# A nanobody against 2-C-methyl-D-erythritol 2,4-cyclodiphosphate synthase

A tryptophan stands out among the aromatic, aliphatic and charged side chains of a largely helical site on 2-C-methyl-D-erythritol 2,4-cyclodiphosphate synthase from Thermotogaceae. The binder is a 126-residue nanobody that meets this site with all three CDRs. Every structure and outcome here is predicted by computation, and none is measured.

Target sequence: MNLRVGIGTDRHALKKPGKMVLGGVVVSEEVGLKGHSDADVVCHALIDALLGAAALGDIGEYFDQSERWRNASSLVMLKRMRDLLVEKGWTIVNVDVTVTCGAVKLSPFRERMVETLANSLGIDKDSVNVKFKTANNLGFEASEGASAIAVCLISRSSSG

Starting nanobody: QVQLVESGGGSVQAGGSLRLSCAASGNTDDIFVLGWFRQAPGKEREGVAALYTDNGKTYYADSVKGRFTVSLDNAKNTVYLQMNSLKPEDTALYYCAAAFLPLKKNPLDPRFYAYWGQGTQVTVSA

Computed backbone of the complex, before any changes:
């Protein structure tokens, strides 16, 4: 059995007014995040982690400035990343994500995020975890943006 | 969810030409990059040419620049590889491949392609 760990990160500045999408779930209609796509830091961090685990580089190698990409859902991109890993023979074992954001209370959305991410990744919701931090009024995440750190474990058979 | 079927391979003398075709079916609207790859016996698979479906931009390996041309017929969902001035070194099994993510860097790197055809043989005799 070949096991690999990946870690990924992303952060985006706040946009007011705006809509915030995290883990494929709308968590605010009043404040959002700036970015080229829907600025979903959770999905971006997971994509980055999955690339790392598979030794395929980082998220910057894939995200082009094409018009089709600019309008694409980060959740769709996460599913496409999962499809690439499956084609290369990888199974996603589990993922764990920490989101730091002072601007929006996120805990009410945990279960929906877990379900949405699990569906996109094609794994049981018991293999997906999302954690939230408020930044304790410190640093960028307290008032200027949101960030995510994602860790994943992937596996494949040594013989094939 | 994309099937790719290559055709047009065969035997030709050095200096000759061949045109390979790759018919795509299924969720073809999700394709961002179509690539041609080749593998000679005992060698690793290498990128030959790539085409971005949104703007038509193309990339070529240095070894084939000026001799090979990749093109796309959107109406037929078919990508072509026109191979001119063929050399014995071009002898290989040629694969069509599709990427569902926009490849910003290294569009000729096979690691970033999720869907592959079965390949078509090209043999160039001296």
């Amino acid at each position: 059995m070949n096991l690999r760990v990946g870690i990924g990160t992303d952060r985006h500045a706040l946009k007011k007014p705006g809509k915030m999408v995290l883990g494929g779930v709308v968590v605010s209609e009043e404040v959002g995040l700036k970015g080229h796509s829907d600025a979903d830091v959770v999905c971006h961090a997971l994509i980055d982690a999955l690339l790392g685990a598979a030794a395929l580089g980082d998220i910057g190698e894939y995200f082009d400035q094409s018009e089709r990409w600019r309008n694409a859902s980060s959740l769709v991109m996460l599913k496409r990343m999962r499809d690439l890993l499956v084609e290369k023979g990888w199974t996603i074992v589990n993922v764990d994500v920490t989101v730091t954001c002072g601007a929006v209370k996120l805990s009410p959305f945990r279960e929906r995020m877990v379900e949405t991410l699990a569906n996109s990744l094609g794994i049981d919701k018991d293999s997906v975890n999302v954690k939230f931090k408020t930044a304790n009024n410190l640093g960028f995440e307290a008032s200027e943006g949101a960030s995510a750190i994602a860790v994943c474990l992937i596996s494949r058979s040594s013989s094939g | 969810q994309v099937q790719l079927v290559e055709s047009g391979g065969g035997s030709v003398q050095a200096g000759g030409s061949l045109r390979l075709s790759c018919a795509a079916s299924g969720n073809t609207d999700d394709i961002f990059v179509l690539g041609w790859f080749r593998q000679a016996p005992g060698k690793e698979r290498e990128g030959v040419a790539a085409l971005y479906t949104d703007n038509g931009k193309t990339y070529y390996a240095d070894s084939v620049k000026g001799r090979f041309t990749v093109s796309l017929d959107n109406a037929k969902n078919t990508v072509y590889l026109q191979m001119n001035s063929l050399k014995p070194e071009d002898t290989a099994l040629y694969y069509c491949a599709a990427a569902f993510l926009p490849l910003k860097k290294n569009p000729l790197d096979p690691r970033f392609y999720a869907y592959w055809g079965q390949g078509t043989q090209v043999t160039v005799s001296a």

Numbering is sequential along each chain and follows no antibody scheme. The target residues discussed lie between Ala55 and Lys88; all others named belong to the binder. Each mutant is made from, and compared with, the working design, meaning the best so far.

## 1. F100L and L101F

With F100L and L101F in CDR3, the modelled interface improves. Leu101 lies against the target's Tyr62, Trp69, Arg80 and Met81; Phe101 gives up Trp69 but adds Phe63 and Leu84. Leu100 keeps the backbone hydrogen bond to Arg80 without the former packing. Elsewhere, binder Asp54 gains a salt bridge to Arg68, while Pro102 gains a backbone hydrogen bond with Asp64 and contact with Ser66.

The ring at 101 may fill this hydrophobic patch better, though neither substitution is tested alone. Both are carried forward.

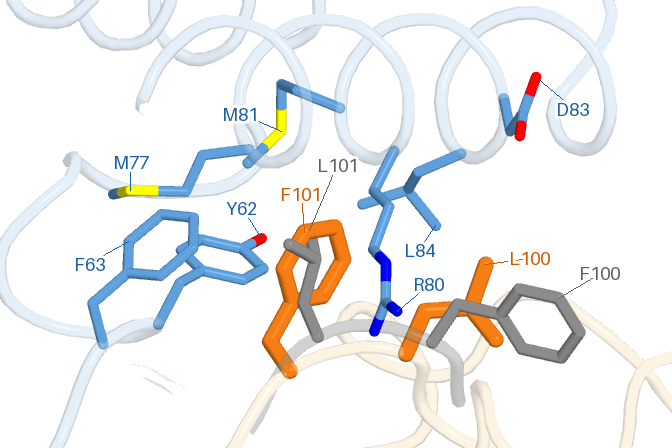
L101F and F100L, with old side chains gray and new ones orange, beside target Tyr62, Phe63, Arg80, Met81 and Leu84 in blue. Here and below, any dashes link polar atoms that lie close in one sampled model; the text goes by what most predictions agree on, which may be fewer bonds.

## 2. F112Y and A114L

F112Y and A114L together raise predicted affinity. Tyr112 keeps the ring contact with target Tyr62 and adds a hydrogen bond to Glu61, presumably through its hydroxyl. Where Ala114 reaches only Leu84, the longer leucine also covers Asp83 and Glu87. These gains appear to outweigh the loss of binder Arg111's backbone bond to Lys88 and Tyr115's contact with Glu87. This mutant becomes the working design.

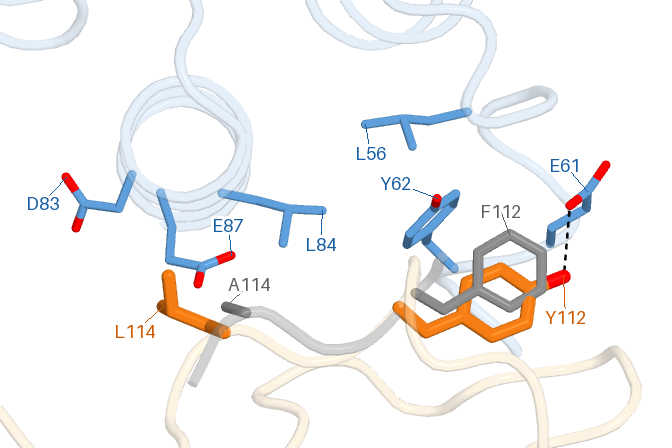
F112Y and A114L with target Glu61, Tyr62, Asp83, Leu84 and Glu87.

## 3. F101M and K105L

After F101M and K105L, predicted affinity falls sharply. Met101 retains most of the ring's partners but loses target Tyr62, and the Asp54 salt bridge and Pro102 backbone bond disappear. A new backbone bond from Leu105 to Glu61 does not compensate. Flexible methionine may brace the loop less well than a ring. Neither substitution is kept.

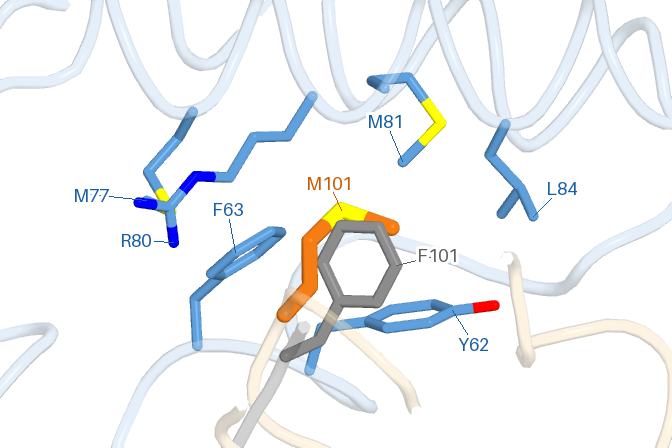
F101M among target Tyr62, Phe63, Arg80, Met81 and Leu84.

## 4. I31L and F101L

Combining I31L with F101L is expected to hurt badly. In CDR1, position 31 loses its backbone hydrogen bond to target Arg68, while Leu101 falls short of Phe63 and Leu84. Hydrogen bonds from binder Thr53, Asp54 and Pro102 also go. Both replacements are hydrophobic, which suggests that shape matters too. The working design stands.

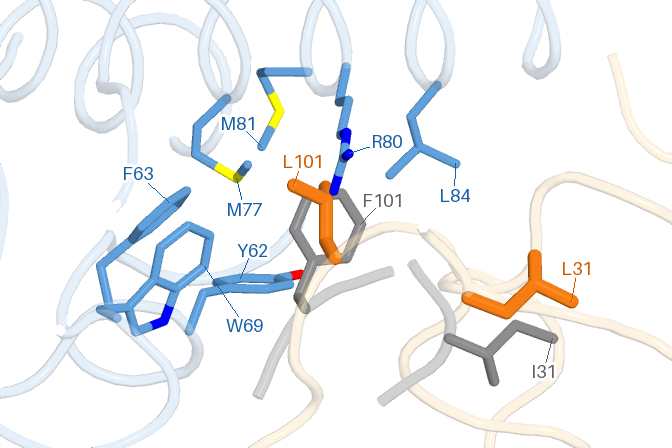
F101L and I31L with target Tyr62, Phe63, Trp69, Met81 and Leu84.

## 5. F101S and P102F

With F101S and P102F, the modelled interface deteriorates severely, and the pair is dropped. In the working design, Pro102 rests against target Phe63, Asp64, Ser66 and Trp69. The mutant cannot be placed reliably, so its contacts are unknown. Losing both the ring at 101 and proline's rigidity could unsettle CDR3.

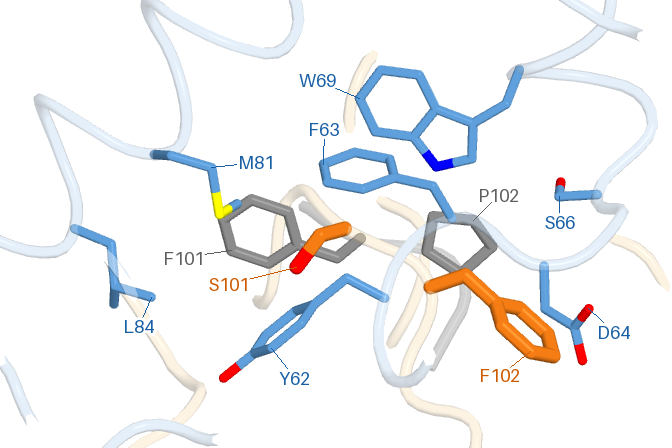
P102F and F101S with target Tyr62, Phe63, Asp64, Ser66 and Trp69.

## 6. K105H and R111T

K105H and R111T send predicted affinity steeply down. Lys105 normally touches target Glu61, while Arg111 lies on Leu56 and hydrogen-bonds to the Ala55 backbone. No dependable arrangement emerges for the mutant. Shorter, largely neutral side chains may lack the reach or charge suited to the area around Glu61. Both original residues stay.

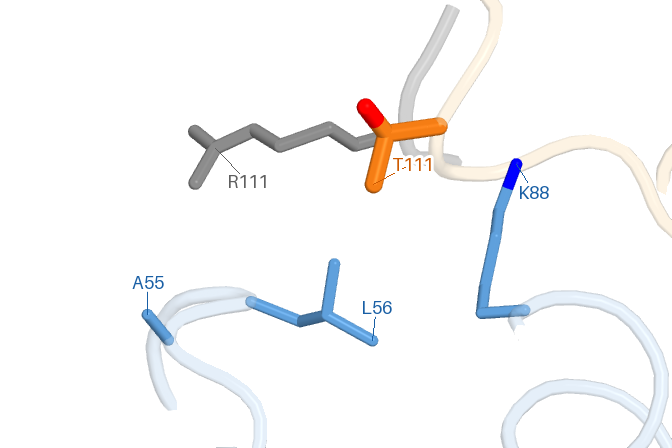
R111T near target Ala55, Leu56 and Lys88.

## 7. D54Y and P102L

The mutant carrying D54Y and P102L has far lower predicted affinity and is set aside. Asp54 in CDR2 bonds to target Ser66 and pairs with Arg68, a charge pairing that tyrosine cannot supply. Leucine at 102 may loosen the backbone that bonds to Asp64. Either explanation is tentative, since the mutant's placement is uncertain.

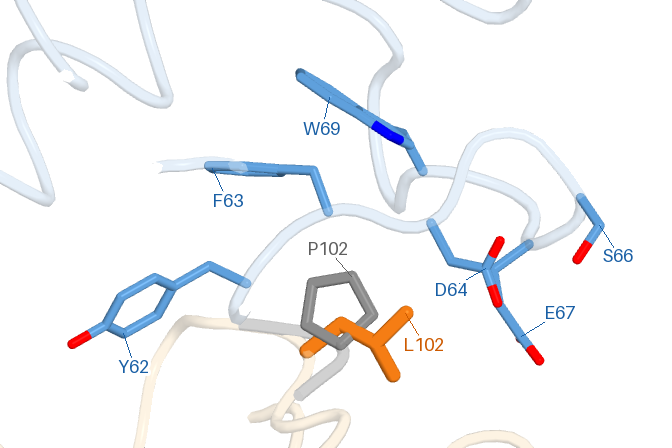
P102L beside target Phe63, Asp64, Ser66 and Trp69.

## 8. L100I and P110V

L100I and P110V are expected to help. Ile100, like the leucine in the working design, lies against target Arg80 and bonds to it through the backbone. Val110 preserves the backbone bond to Lys88. These unchanged contacts do not explain the gain. Both substitutions enter the working design.

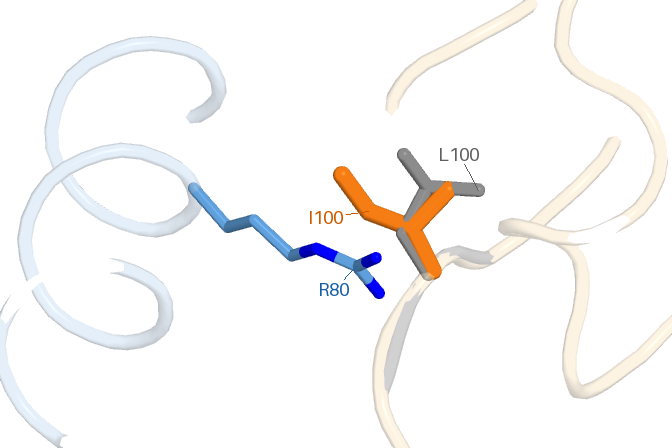
L100I next to target Arg80.

## 9. Y112F and Y113D

With Y112F and Y113D, predicted affinity drops a long way. Tyr112 hydrogen-bonds to target Glu61 and the Tyr113 backbone to Lys88, but the mutant has no trustworthy pose for comparison. The missing hydroxyl may matter, as may exchanging a ring for a small acid at 113. Both tyrosines remain.

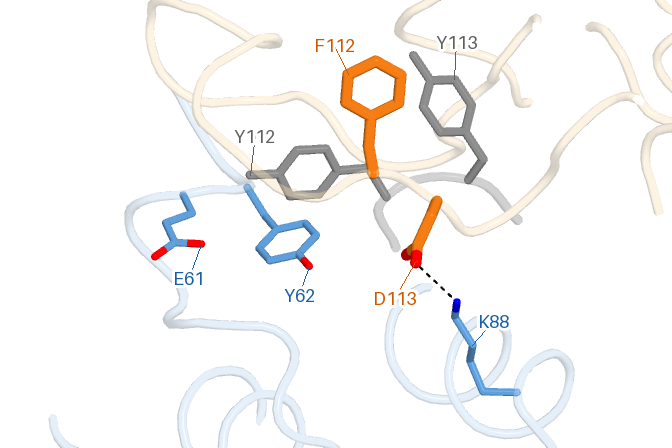
Y112F and Y113D with target Glu61, Tyr62 and Lys88.

## 10. I31W and P102F

I31W and P102F make the modelled interface much worse. Trp31 loses the backbone bond to target Arg68 and finds no lasting partner. Phe102 touches Asp64 in place of Phe63, Ser66 and Trp69, and its backbone bond shifts from Asp64 to Tyr62. Binder Asp30, Asp54 and Ile100 also lose hydrogen bonds, suggesting that the added bulk displaces the loops. The pair is discarded.

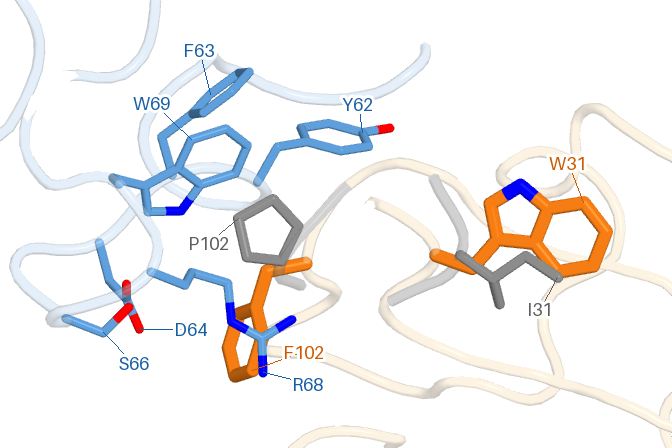
P102F and I31W with target Tyr62, Asp64, Arg68 and Trp69.

## 11. F32Y and Y112F

Pairing F32Y with Y112F is expected to hurt considerably. Tyr32 stays on target Arg68 but trades Trp69 for Arg80. Phe112 picks up Leu56 and loses the Glu61 hydrogen bond. Binder Phe101 also leaves Phe63, and Pro102 loses its Asp64 bond and Ser66 contact. Hydroxyl placement seems to affect the wider fit, though either position could be responsible. The working design is unchanged.

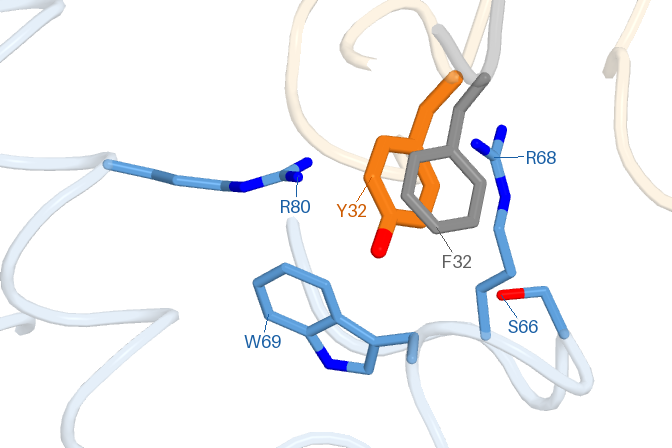
F32Y among target Ser66, Arg68, Trp69 and Arg80.

## 12. F32I and I100T

F32I and I100T bring a large fall in predicted affinity and are not retained. Whereas Phe32 sits against target Arg68 and Trp69, Ile32 only grazes Arg68 and Arg80. Thr100 keeps the backbone bond to Arg80 but loses the packing. Despite new contacts elsewhere, binder Asp29 and Asp30 lose their backbone bonds to these arginines. The smaller side chains probably offer them too little nonpolar surface.

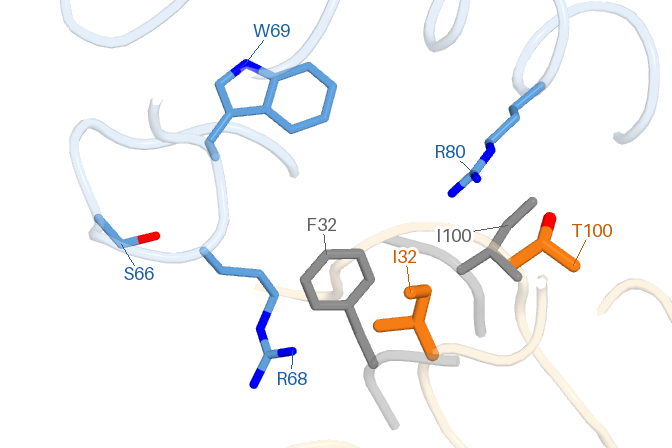
F32I and I100T with target Arg68, Trp69 and Arg80.

## 13. I100R and Y112T

Under I100R and Y112T, the modelled interface deteriorates greatly, and no reliable pose remains. Arginine would put a positive charge where Ile100 meets target Arg80. Threonine is probably too short to replace Tyr112 against Glu61 and Tyr62. Neither goes forward.

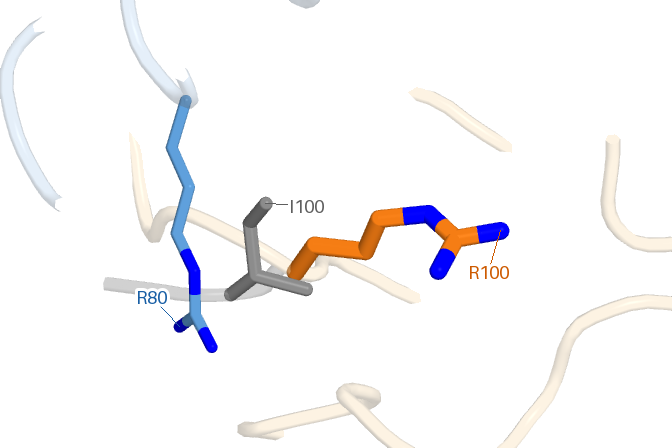
I100R beside target Arg80.

## 14. L103D and Y112F

L103D with Y112F is expected to hurt severely, so the working design holds. Leu103 and Tyr112 both lean on target Tyr62. The mutant's position is unresolved, but a carboxylate would plausibly suit that ring poorly, and phenylalanine has no hydroxyl to offer Glu61.

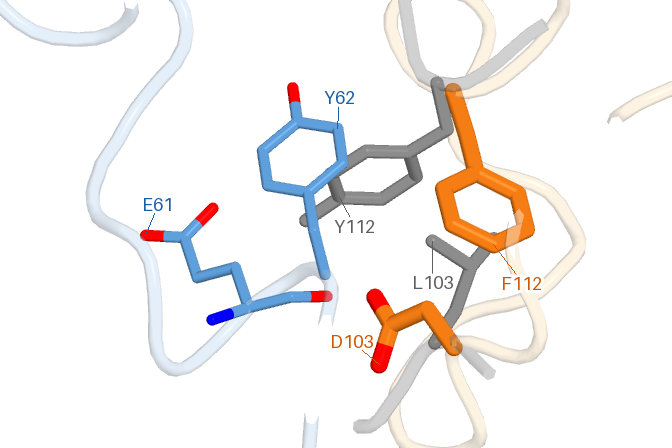
L103D and Y112F with target Glu61 and Tyr62.

## 15. I31K and D54Q

With I31K and D54Q, predicted affinity plunges. Lys31 loses the backbone bond to target Arg68, and Gln54 merely brushes Ser66 and Arg68, without aspartate's hydrogen bond or salt bridge. Binder Asp29 switches its backbone bond from Arg68 to Arg80. Adding positive charge while removing negative charge likely disfavors the approach to Arg68. The mutant is dropped.

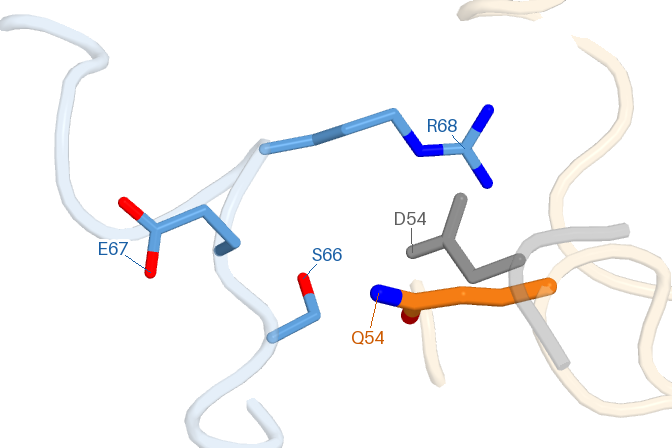
D54Q near target Ser66, Glu67 and Arg68.

## 16. D30Y and L103H

D30Y and L103H lower predicted affinity substantially and are left behind. Tyrosine cannot reproduce Asp30's salt bridge with target Arg80, and histidine is a more polar partner for Tyr62 than Leu103. Either could contribute, but the modelled complex is too uncertain to show new contacts.

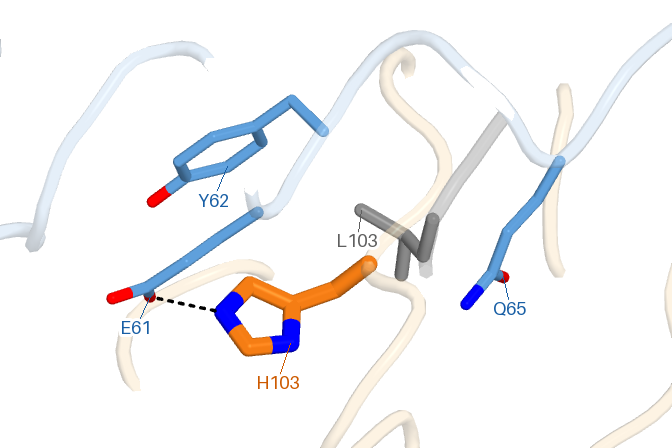
L103H with target Glu61, Tyr62 and Gln65.

## 17. T53Y and L114N

After T53Y and L114N, the modelled interface deteriorates markedly. Thr53's hydrogen bond to target Arg68 gives way to a glancing contact. Asn114 only skims Arg80 and the Asp83, Leu84 and Glu87 surface that leucine covers. Tyrosine may be too bulky for its place, and asparagine too polar. Neither is adopted.

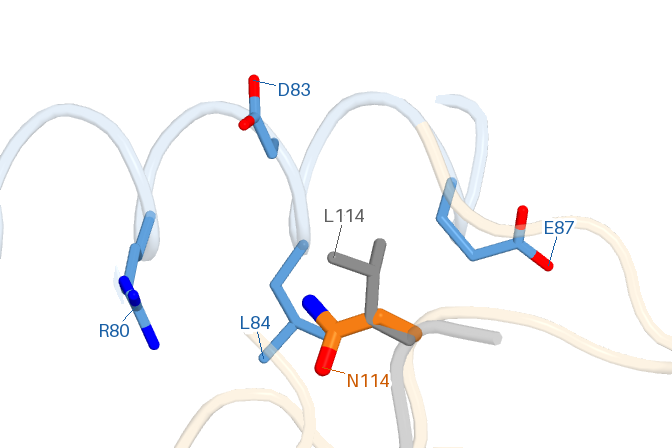
L114N beside target Arg80, Asp83, Leu84 and Glu87.

## The resulting design

The best design is mutant 8, which carries F100I, L101F, P110V, F112Y and A114L relative to the start. Its interface is confidently modelled, and its predicted affinity is far above that of the starting nanobody.

Final sequence: QVQLVESGGGSVQAGGSLRLSCAASGNTDDIFVLGWFRQAPGKEREGVAALYTDNGKTYYADSVKGRFTVSLDNAKNTVYLQMNSLKPEDTALYYCAAAIFPLKKNPLDVRYYLYWGQGTQVTVSA

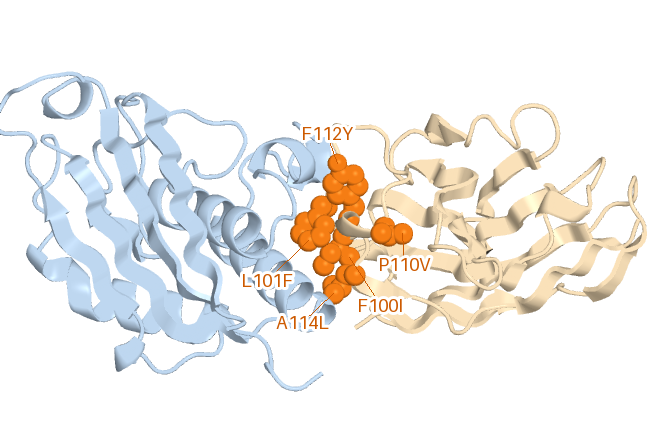
The whole final complex, with the target pale blue, the binder pale orange and side chains that differ from the start as orange spheres.

## What the target wants from a binder

Because substitutions come in pairs, preferences at single positions are inferences. The predictions favor a hydrophobic CDR3 core: phenylalanine at binder position 101 against target Tyr62, Phe63, Arg80, Met81 and Leu84, proline at 102 beside Trp69, and leucine at 103 on Tyr62. Around that core, they favor isoleucine at 100 against Arg80, tyrosine at 112 bonding to Glu61, and leucine at 114 along the Leu84 helix. Binder Val110 and Tyr113 hold Lys88 through their backbones.

The models also favor complementary charges. Binder Asp30 and Asp54 pair with target Arg80 and Arg68, while Lys105 and Arg111 sit by Glu61. The binder's Ile31 backbone, Phe32 ring and small polar Thr53 further surround Arg68.

The predictions argue against giving up the ring at 101, replacing Pro102 with a bulky residue, removing the acids at 30 and 54, adding bulk at 31 or 53, or putting polar or charged side chains at 100, 103 or 114. Even conservative pairs, such as F32Y with Y112F, can be expected to hurt badly.